# A minibinder against the helical face of sigma24

The site on RNA polymerase sigma24 factor posed a problem of mixed chemistry: aliphatic and aromatic side chains lay close to arginines, histidines and an acidic loop. A binder had to cover the nonpolar surface without stranding polar groups away from water. Each binding outcome below, like each structure, came from a model and was never measured.

Target sequence: MNADEERQFREFVAARSRSLLHTAYLLTGDWEQGRDLLQTALASTARRWSKLRDREQPEIYVRRALYHAQVDRFRLLSWGRETVTDTLPDRPSGQGADWADTVVQRQDIMAALRRLPKRQRAVIVLRYFEDRPDGEIAAILGVAQGTVRSQTHKALTSLRTTLAEAGPPASSSTASGRGVTA

Starting binder: NPEPISPEQAEALREFVKAFKAYLRDPTPETEARYRAAKDKAISMGLRELIPYREFLARVSVDAEREEEAQ

Backbone model:
């Protein structure tokens, strides 16, 4: 990579690093893992930068690299042991949840995303957090638009159930006294 | 950065979500103006980082609703 290409790559990253880190966080569920994922994806993008800047859309490539790095990381974790799947958040809802803030609700959203299969999670993140059209999501994931639509439908069904269960921080049976404080 | 929020901040987020859903269901200059005002108020109260998550919940809710109606 020559000096002009290096400068262009640095400018590309600087303009997008915050949003890409947030996407990586949404995919992994953790800021530290998200930073590691982003570093992996950016290293991949840097190695191919000369080809990307002339012909391909680097926005699509870097997000594809994030997705593939997440799939690869997950595959490595599964190789040597059973995958640890987060259950629904087991909140101590009767106590801390009475004055719970958006920390608890962010955790509920992250838990709901982690319950989705990796492709469905990526579809939801790109569609609802990055506000990308189905055609671009299809290009990023390397699938047909019909697959994006079907994965969105399946994900919405799961999210509707999971997020309804995570609703107000207290049980609905005690919400008359506690729901007022949430 | 997850920090506790006040009852007033929680109310501002609820009003923002209500206004945003109204806009998503019926995008007019009036619903857009109400949504933007509610968003600006929430941001002024220090809630900027939480807005994308509340927008996410609103979008999922409205899209799930529309999918049921399309059947």
């Amino acid at each position: 990579m020559n000096a002009d290409e290096e400068r262009q790559f640095r400018e590309f990253v600087a303009a997008r690093s915050r949003s890409l880190l947030h996407t990586a966080y949404l995919l992994t569920g953790d800021w530290e893992q998200g930073r590691d994922l982003l570093q992996t994806a950016l290293a991949s993008t840097a190695r191919r930068w000369s080809k990307l800047r002339d012909r391909e859309q680097p926005e699509i490539y870097v997000r594809r690299a994030l997705y593939h790095a997440q799939v690869d990381r997950f595959r490595l974790l599964s190789w040597g042991r059973e995958t640890v799947t987060d259950t629904l958040p087991d909140r101590p809802s009767g106590q801390g949840a009475d004055w719970a803030d958006t920390v608890v609700q962010r955790q509920d959203i992250m838990a709901a995303l982690r319950r989705l299969p990796k492709r469905q999670r990526a579809v939801i993140v790109l569609r609802y957090f990055e506000d990308r059209p189905d055609g671009e999501i299809a290009a990023i994931l390397g699938v047909a638009q019909g697959t994006v639509r079907s994965q969105t439908h399946k994900a919405l069904t799961s999210l509707r159930t999971t997020l309804a269960e995570a609703g107000p921080p207290a049980s609905s049976s005690t919400a008359s006294g506690r729901g007022v404080t949430a | 950065n997850p920090e506790p929020i006040s009852p007033e901040q929680a109310e501002a987020l609820r009003e923002f979500v209500k206004a945003f859903k109204a806009y998503l269901r019926d995008p007019t200059p009036e619903t857009e103006a109400r949504y933007r005002a509610a968003k600006d108020k929430a941001i002024s109260m220090g809630l900027r980082e939480l807005i994308p998550y509340r927008e996410f919940l609103a979008r999922v809710s409205v899209d799930a609703e529309r999918e049921e109606e399309a059947q």

The starting design lay against the target through its helix 3. Each mutant was made from the running best and compared with it.

## The face of helix 3 and the N-terminal region

The first mutant, E49->D + Y53->D in helix 3, was predicted to bind far worse. Binder E49 had only grazed target R106, whereas Y53 had hydrogen-bonded to H22 and packed against H22, L26, R106, I109 and F129. No reliable pose emerged. Replacing that ring with a short carboxylate was the likelier cause, though the swaps were not separated.

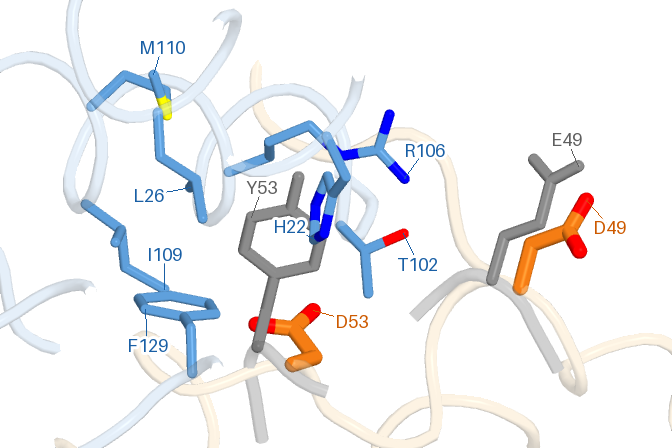
Y53->D and E49->D overlaid on the earlier pose near target H22, R106 and F129, with old side chains gray, new ones orange and target residues blue. In every panel, a dashed line is a polar contact in that particular model; the text counts only contacts that most of the models share.

With V60->Y, further along helix 3, predicted binding was sharply reduced. The valine had nestled against target Y128, L156 and L159, and the model could not place the mutant with confidence. A tyrosine probably needed more room than this spot offered.

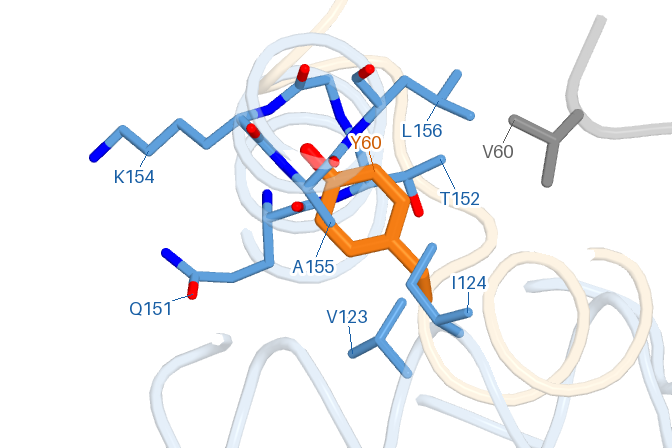
V60->Y overlaid on the earlier pose, near target I124, H153 and L156.

I5->M + L13->I left predicted binding essentially unchanged. Neither binder position, in the N-terminal loop and helix 1 respectively, had touched the target consistently. M5 now brushed target T102, while I13 stayed out of contact.

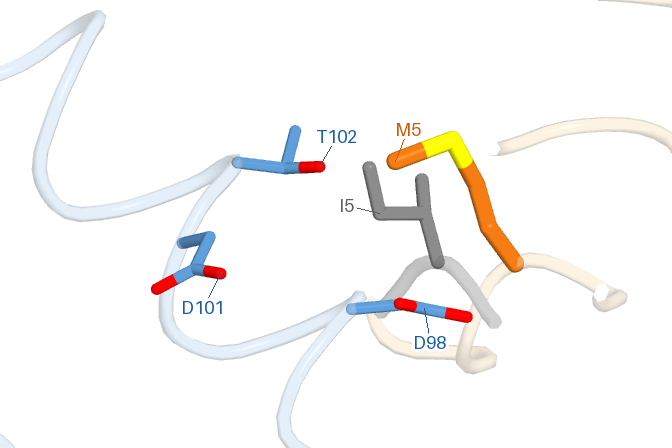
I5->M beside target D98, D101 and T102.

The helix 3 pair F56->Y + E67->D made binding much less likely, by the model. Binder F56 had sat among target I109, I124, Y128, F129 and L159, and E67 had packed on and hydrogen-bonded to H153. No dependable pose remained. Burying a hydroxyl in that greasy pocket could have been costly, but the shorter acid might also have fallen short of H153.

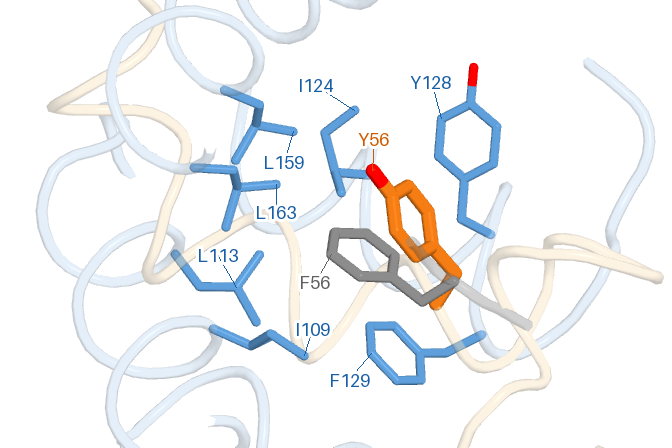
F56->Y overlaid on the earlier pose, among target I109, I124, Y128 and F129.

For F56->M + L57->D, predicted binding fell steeply. Binder F56 had filled the same pocket and its neighbor L57 had rested on target I109; the mutant found no convincing position. Methionine lacked the flat ring and aspartate brought charge to a nonpolar contact, so either could have been responsible.

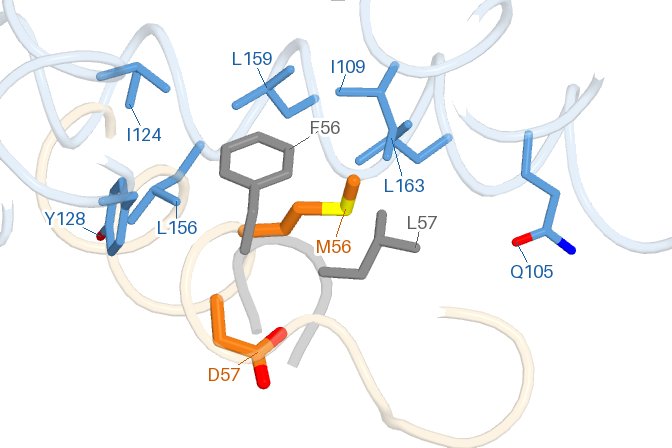
F56->M and L57->D overlaid on the earlier pose, near target I109, I124 and L163.

## Around target H22 and R106

I5->K + Y53->F was predicted to bind about as well as the running best. Binder position 5 remained out of contact. F53 gave up the hydrogen bond to target H22 and packed on H22, Y25 and L26 in a shifted pose, while binder E3 gained a salt bridge to R106 and F56 reached L113. The hydroxyl seemed dispensable, although the new contacts may have compensated for it.

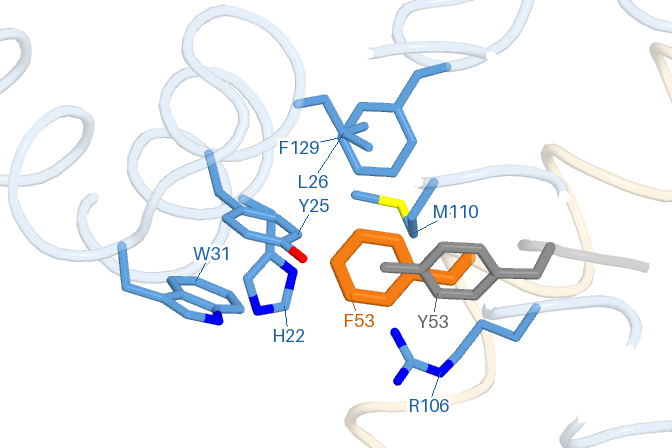
Y53->F beside target H22, Y25 and L26.

Predicted binding was greatly reduced by R14->P + P52->F. Binder R14, in helix 1, had made no lasting contact, and P52, in helix 3, had only skimmed target F129. Those contacts did not explain why the pose became uncertain. A proline may have disrupted helix 1, or the new ring may have crowded the interface.

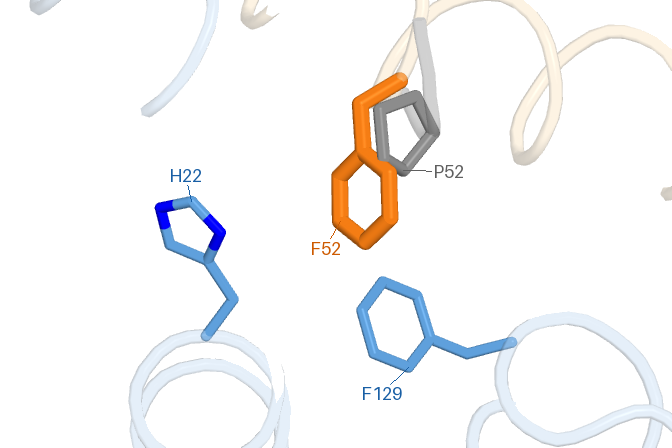
P52->F near target H22 and F129.

N1->F + Y53->H was predicted to bind worse. At the binder's N-terminus, a glancing contact with target R106 gave way to packing on W31, but H53 packed only on Y25. As the pose shifted, binder F56 traded I109 for L113 and E68 packed on R160. The smaller, more polar ring probably covered the tyrosine's patch poorly, though the terminal swap could have contributed.

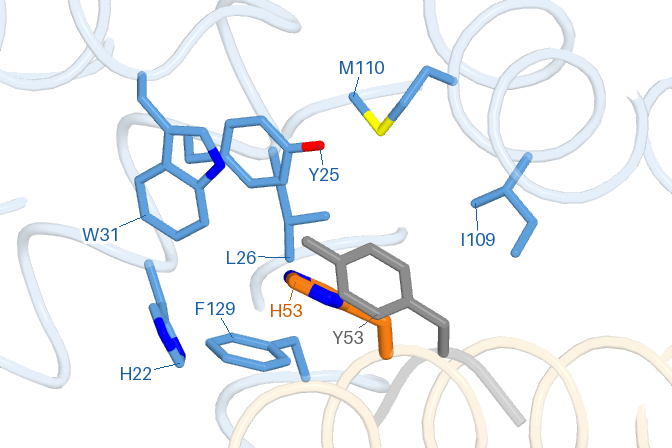
Y53->H near target H22, Y25 and L26.

By the model, E49->W + L57->N was far less likely to bind. The original binder residues had lightly touched target R106 and packed on I109, respectively, and the mutant had no trustworthy pose. This pair alone could not distinguish a bulky indole at the edge from a polar amide on nonpolar surface.

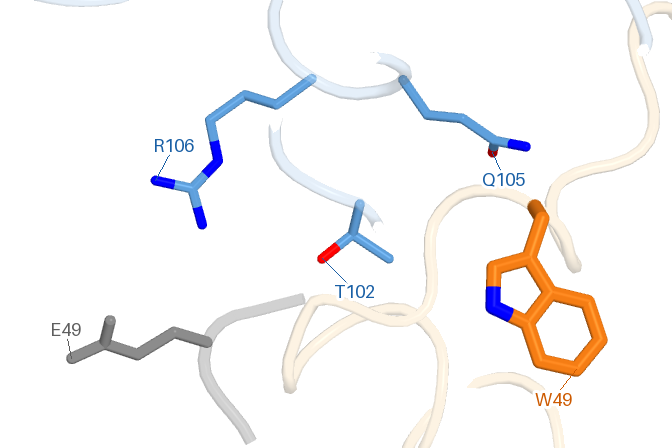
E49->W overlaid on the earlier pose, near target T102, Q105 and R106.

N1->Q + Y53->R brought a large drop in predicted binding. Binder N1 had scarcely met target R106, whereas Y53 had bridged H22, I109 and F129. The model settled on no clear arrangement. An arginine would have lost the ring's packing and put positive charge near R106, making it the more plausible cause.

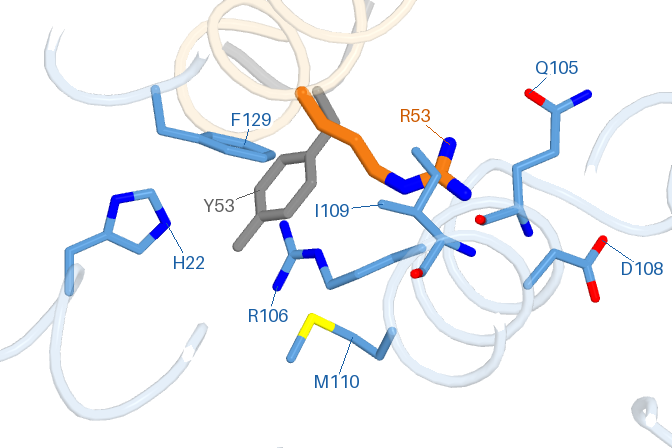
Y53->R overlaid on the earlier pose, near target H22, R106 and F129.

With E49->W alone, predicted binding held steady. The indole packed on target R106, which the glutamate had only grazed; the pose shifted and binder D63 formed a salt bridge with R127. Since tryptophan was tolerated, L57->N became the likely cause of the earlier pair's loss.

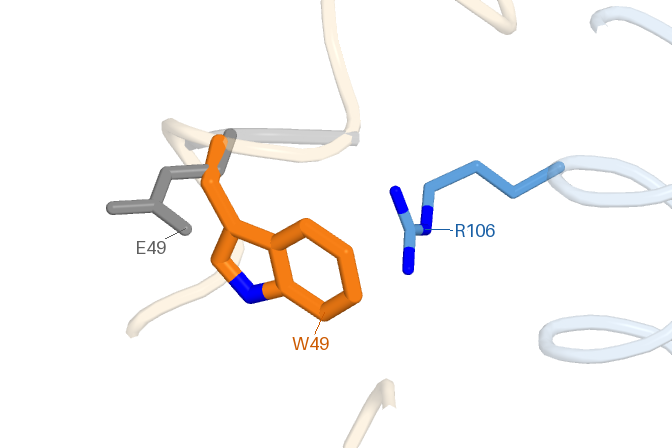
E49->W against target R106.

## Around target Y128 and R160

Q71->M, at the binder's C-terminus, made no real difference to predicted binding. Neither side chain held a contact with the target. The salt bridge from binder D63 to target R127 appeared again, without evident benefit.

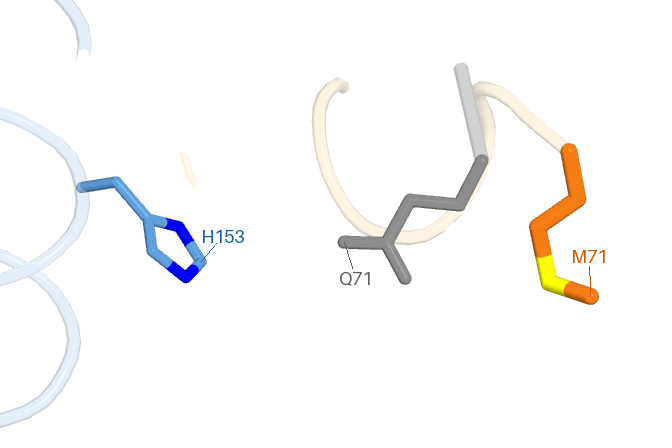
Q71->M with target H153.

R59->Y + E67->K also left predicted binding about level. On helix 3, Y59 kept the arginine's packing on target Y128 but lost its salt bridge to D131, and K67 left H153 for R160. In the shifted pose, binder V60 moved from L156 to R160, and D63 exchanged its hydrogen bond to Y128 for a salt bridge to R160. These polar contacts appeared replaceable, which cast more suspicion on F56->Y than on E67->D in that earlier pair.

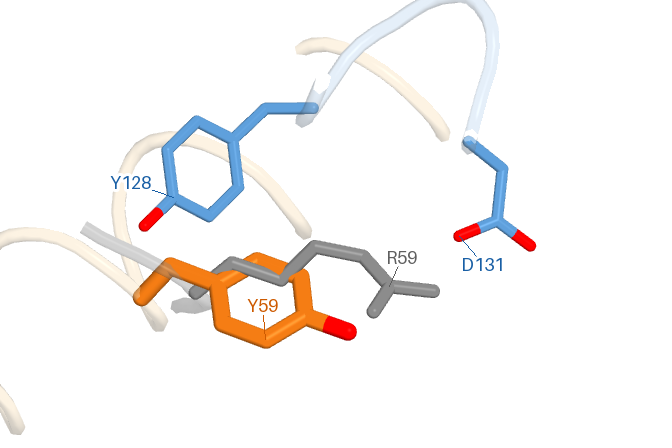
R59->Y beside target Y128 and D131.

Predicted binding was improved by P4->K + R59->K. Binder position 4, in the N-terminal loop, had no steady contact before or after. K59 retained the packing on target Y128 and the salt bridge to D131, and added a hydrogen bond to the Y128 backbone. That bond was a plausible source of the gain, but neither swap was tested alone. Both were carried forward in the new running best.

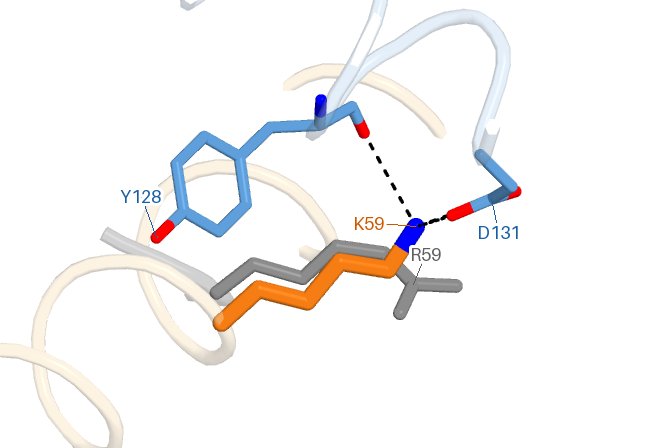
R59->K beside target Y128 and D131.

## The W99 loop and F129

K21->R + V60->R was predicted to bind much worse. In the running best, binder K21 on helix 1 had formed salt bridges with target D98 and D101, and V60 had packed on W99, Y128 and L156. The mutant could not be placed reliably. Position 21 kept its charge, so the likelier trouble was a long, charged side chain at 60, where tyrosine had also fared badly.

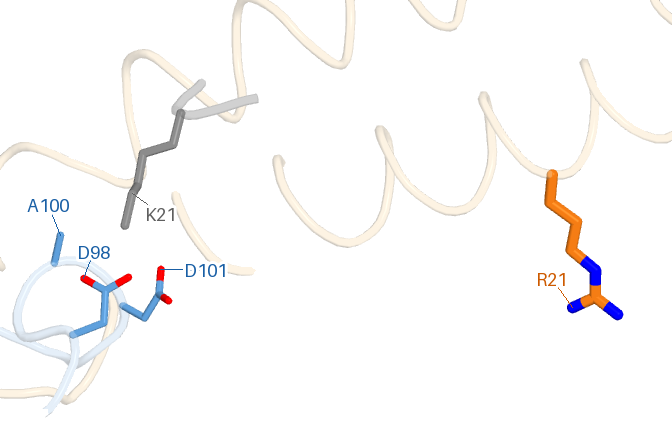
K21->R overlaid on the earlier pose, near target D98, A100 and D101.

The single swap A64->I, in helix 3, was predicted to bind better. The alanine had touched only target R160; isoleucine kept that contact and reached W99 and L156 too. The larger branched side chain apparently filled spare nonpolar space a helical turn beyond binder V60. It joined the running best.

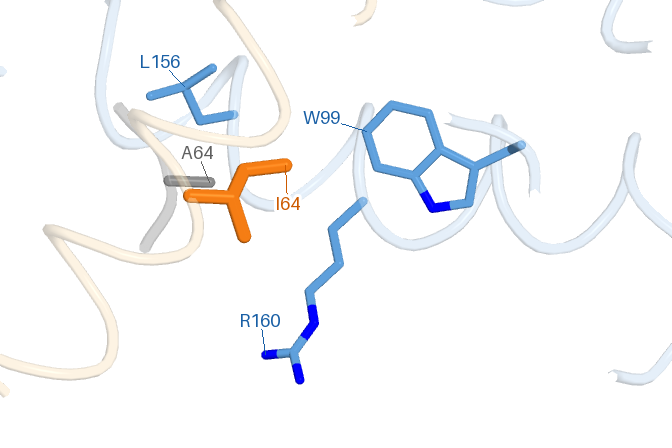
A64->I among target W99, L156 and R160.

P52->I left predicted binding much the same and was not kept. The binder's isoleucine packed on target F129, which proline had only skimmed, but binder K21 lost its salt bridge to D101. The two effects may have offset each other.

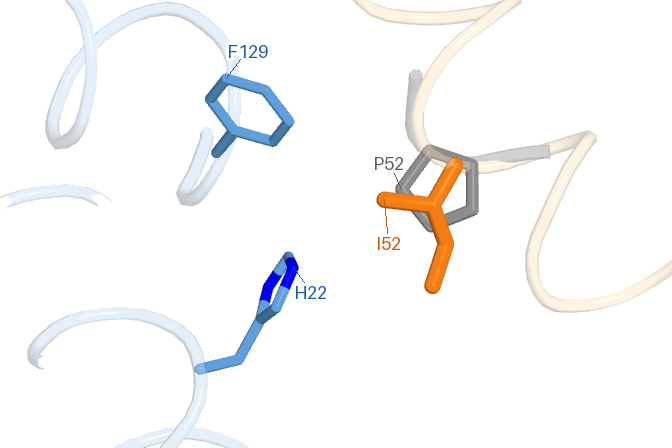
P52->I near target H22 and F129.

## The assembled interface

The best design overall carried P4->K + R59->K + A64->I. It had a confidently modelled interface and was predicted to bind far better than the start.

Final binder: NPEKISPEQAEALREFVKAFKAYLRDPTPETEARYRAAKDKAISMGLRELIPYREFLAKVSVDIEREEEAQ

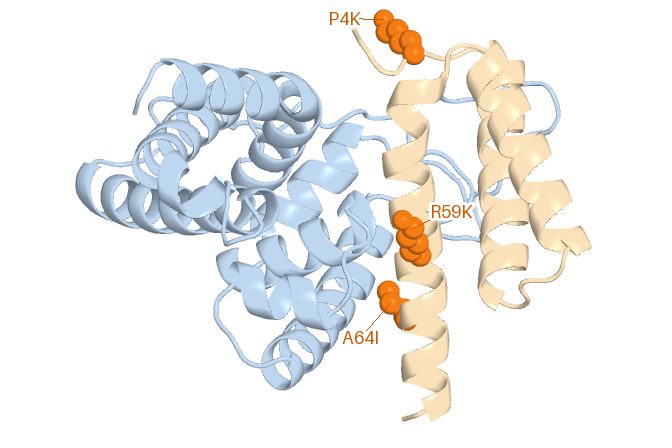
The final complex, with the target pale blue, the binder pale orange and side chains that differ from the start as orange spheres.

The predictions favored a continuous nonpolar stripe along binder helix 3. Position 53 suited tyrosine or phenylalanine beside target H22, and 56 suited phenylalanine among I109, I124, Y128 and F129. Leucine at 57, a compact valine at 60 and isoleucine at 64 covered the surface around target W99, I109 and L156.

Around that stripe, the favored design had lysine at 59 for target D131 and the Y128 backbone. Binder E3, K21, D63, E67 and E68 paired with target R106, D101, Y128, H153 and R160, respectively, though several such contacts proved exchangeable. Extra packing at binder 49 or 52 brought no predicted gain.

The predictions argued against bulk at binder 60, polar residues at 57, and charge or histidine at 53. They also disfavored replacing F56 or putting proline inside helix 1. Apart from V60->Y, these cautions rested on paired swaps and remained inferences.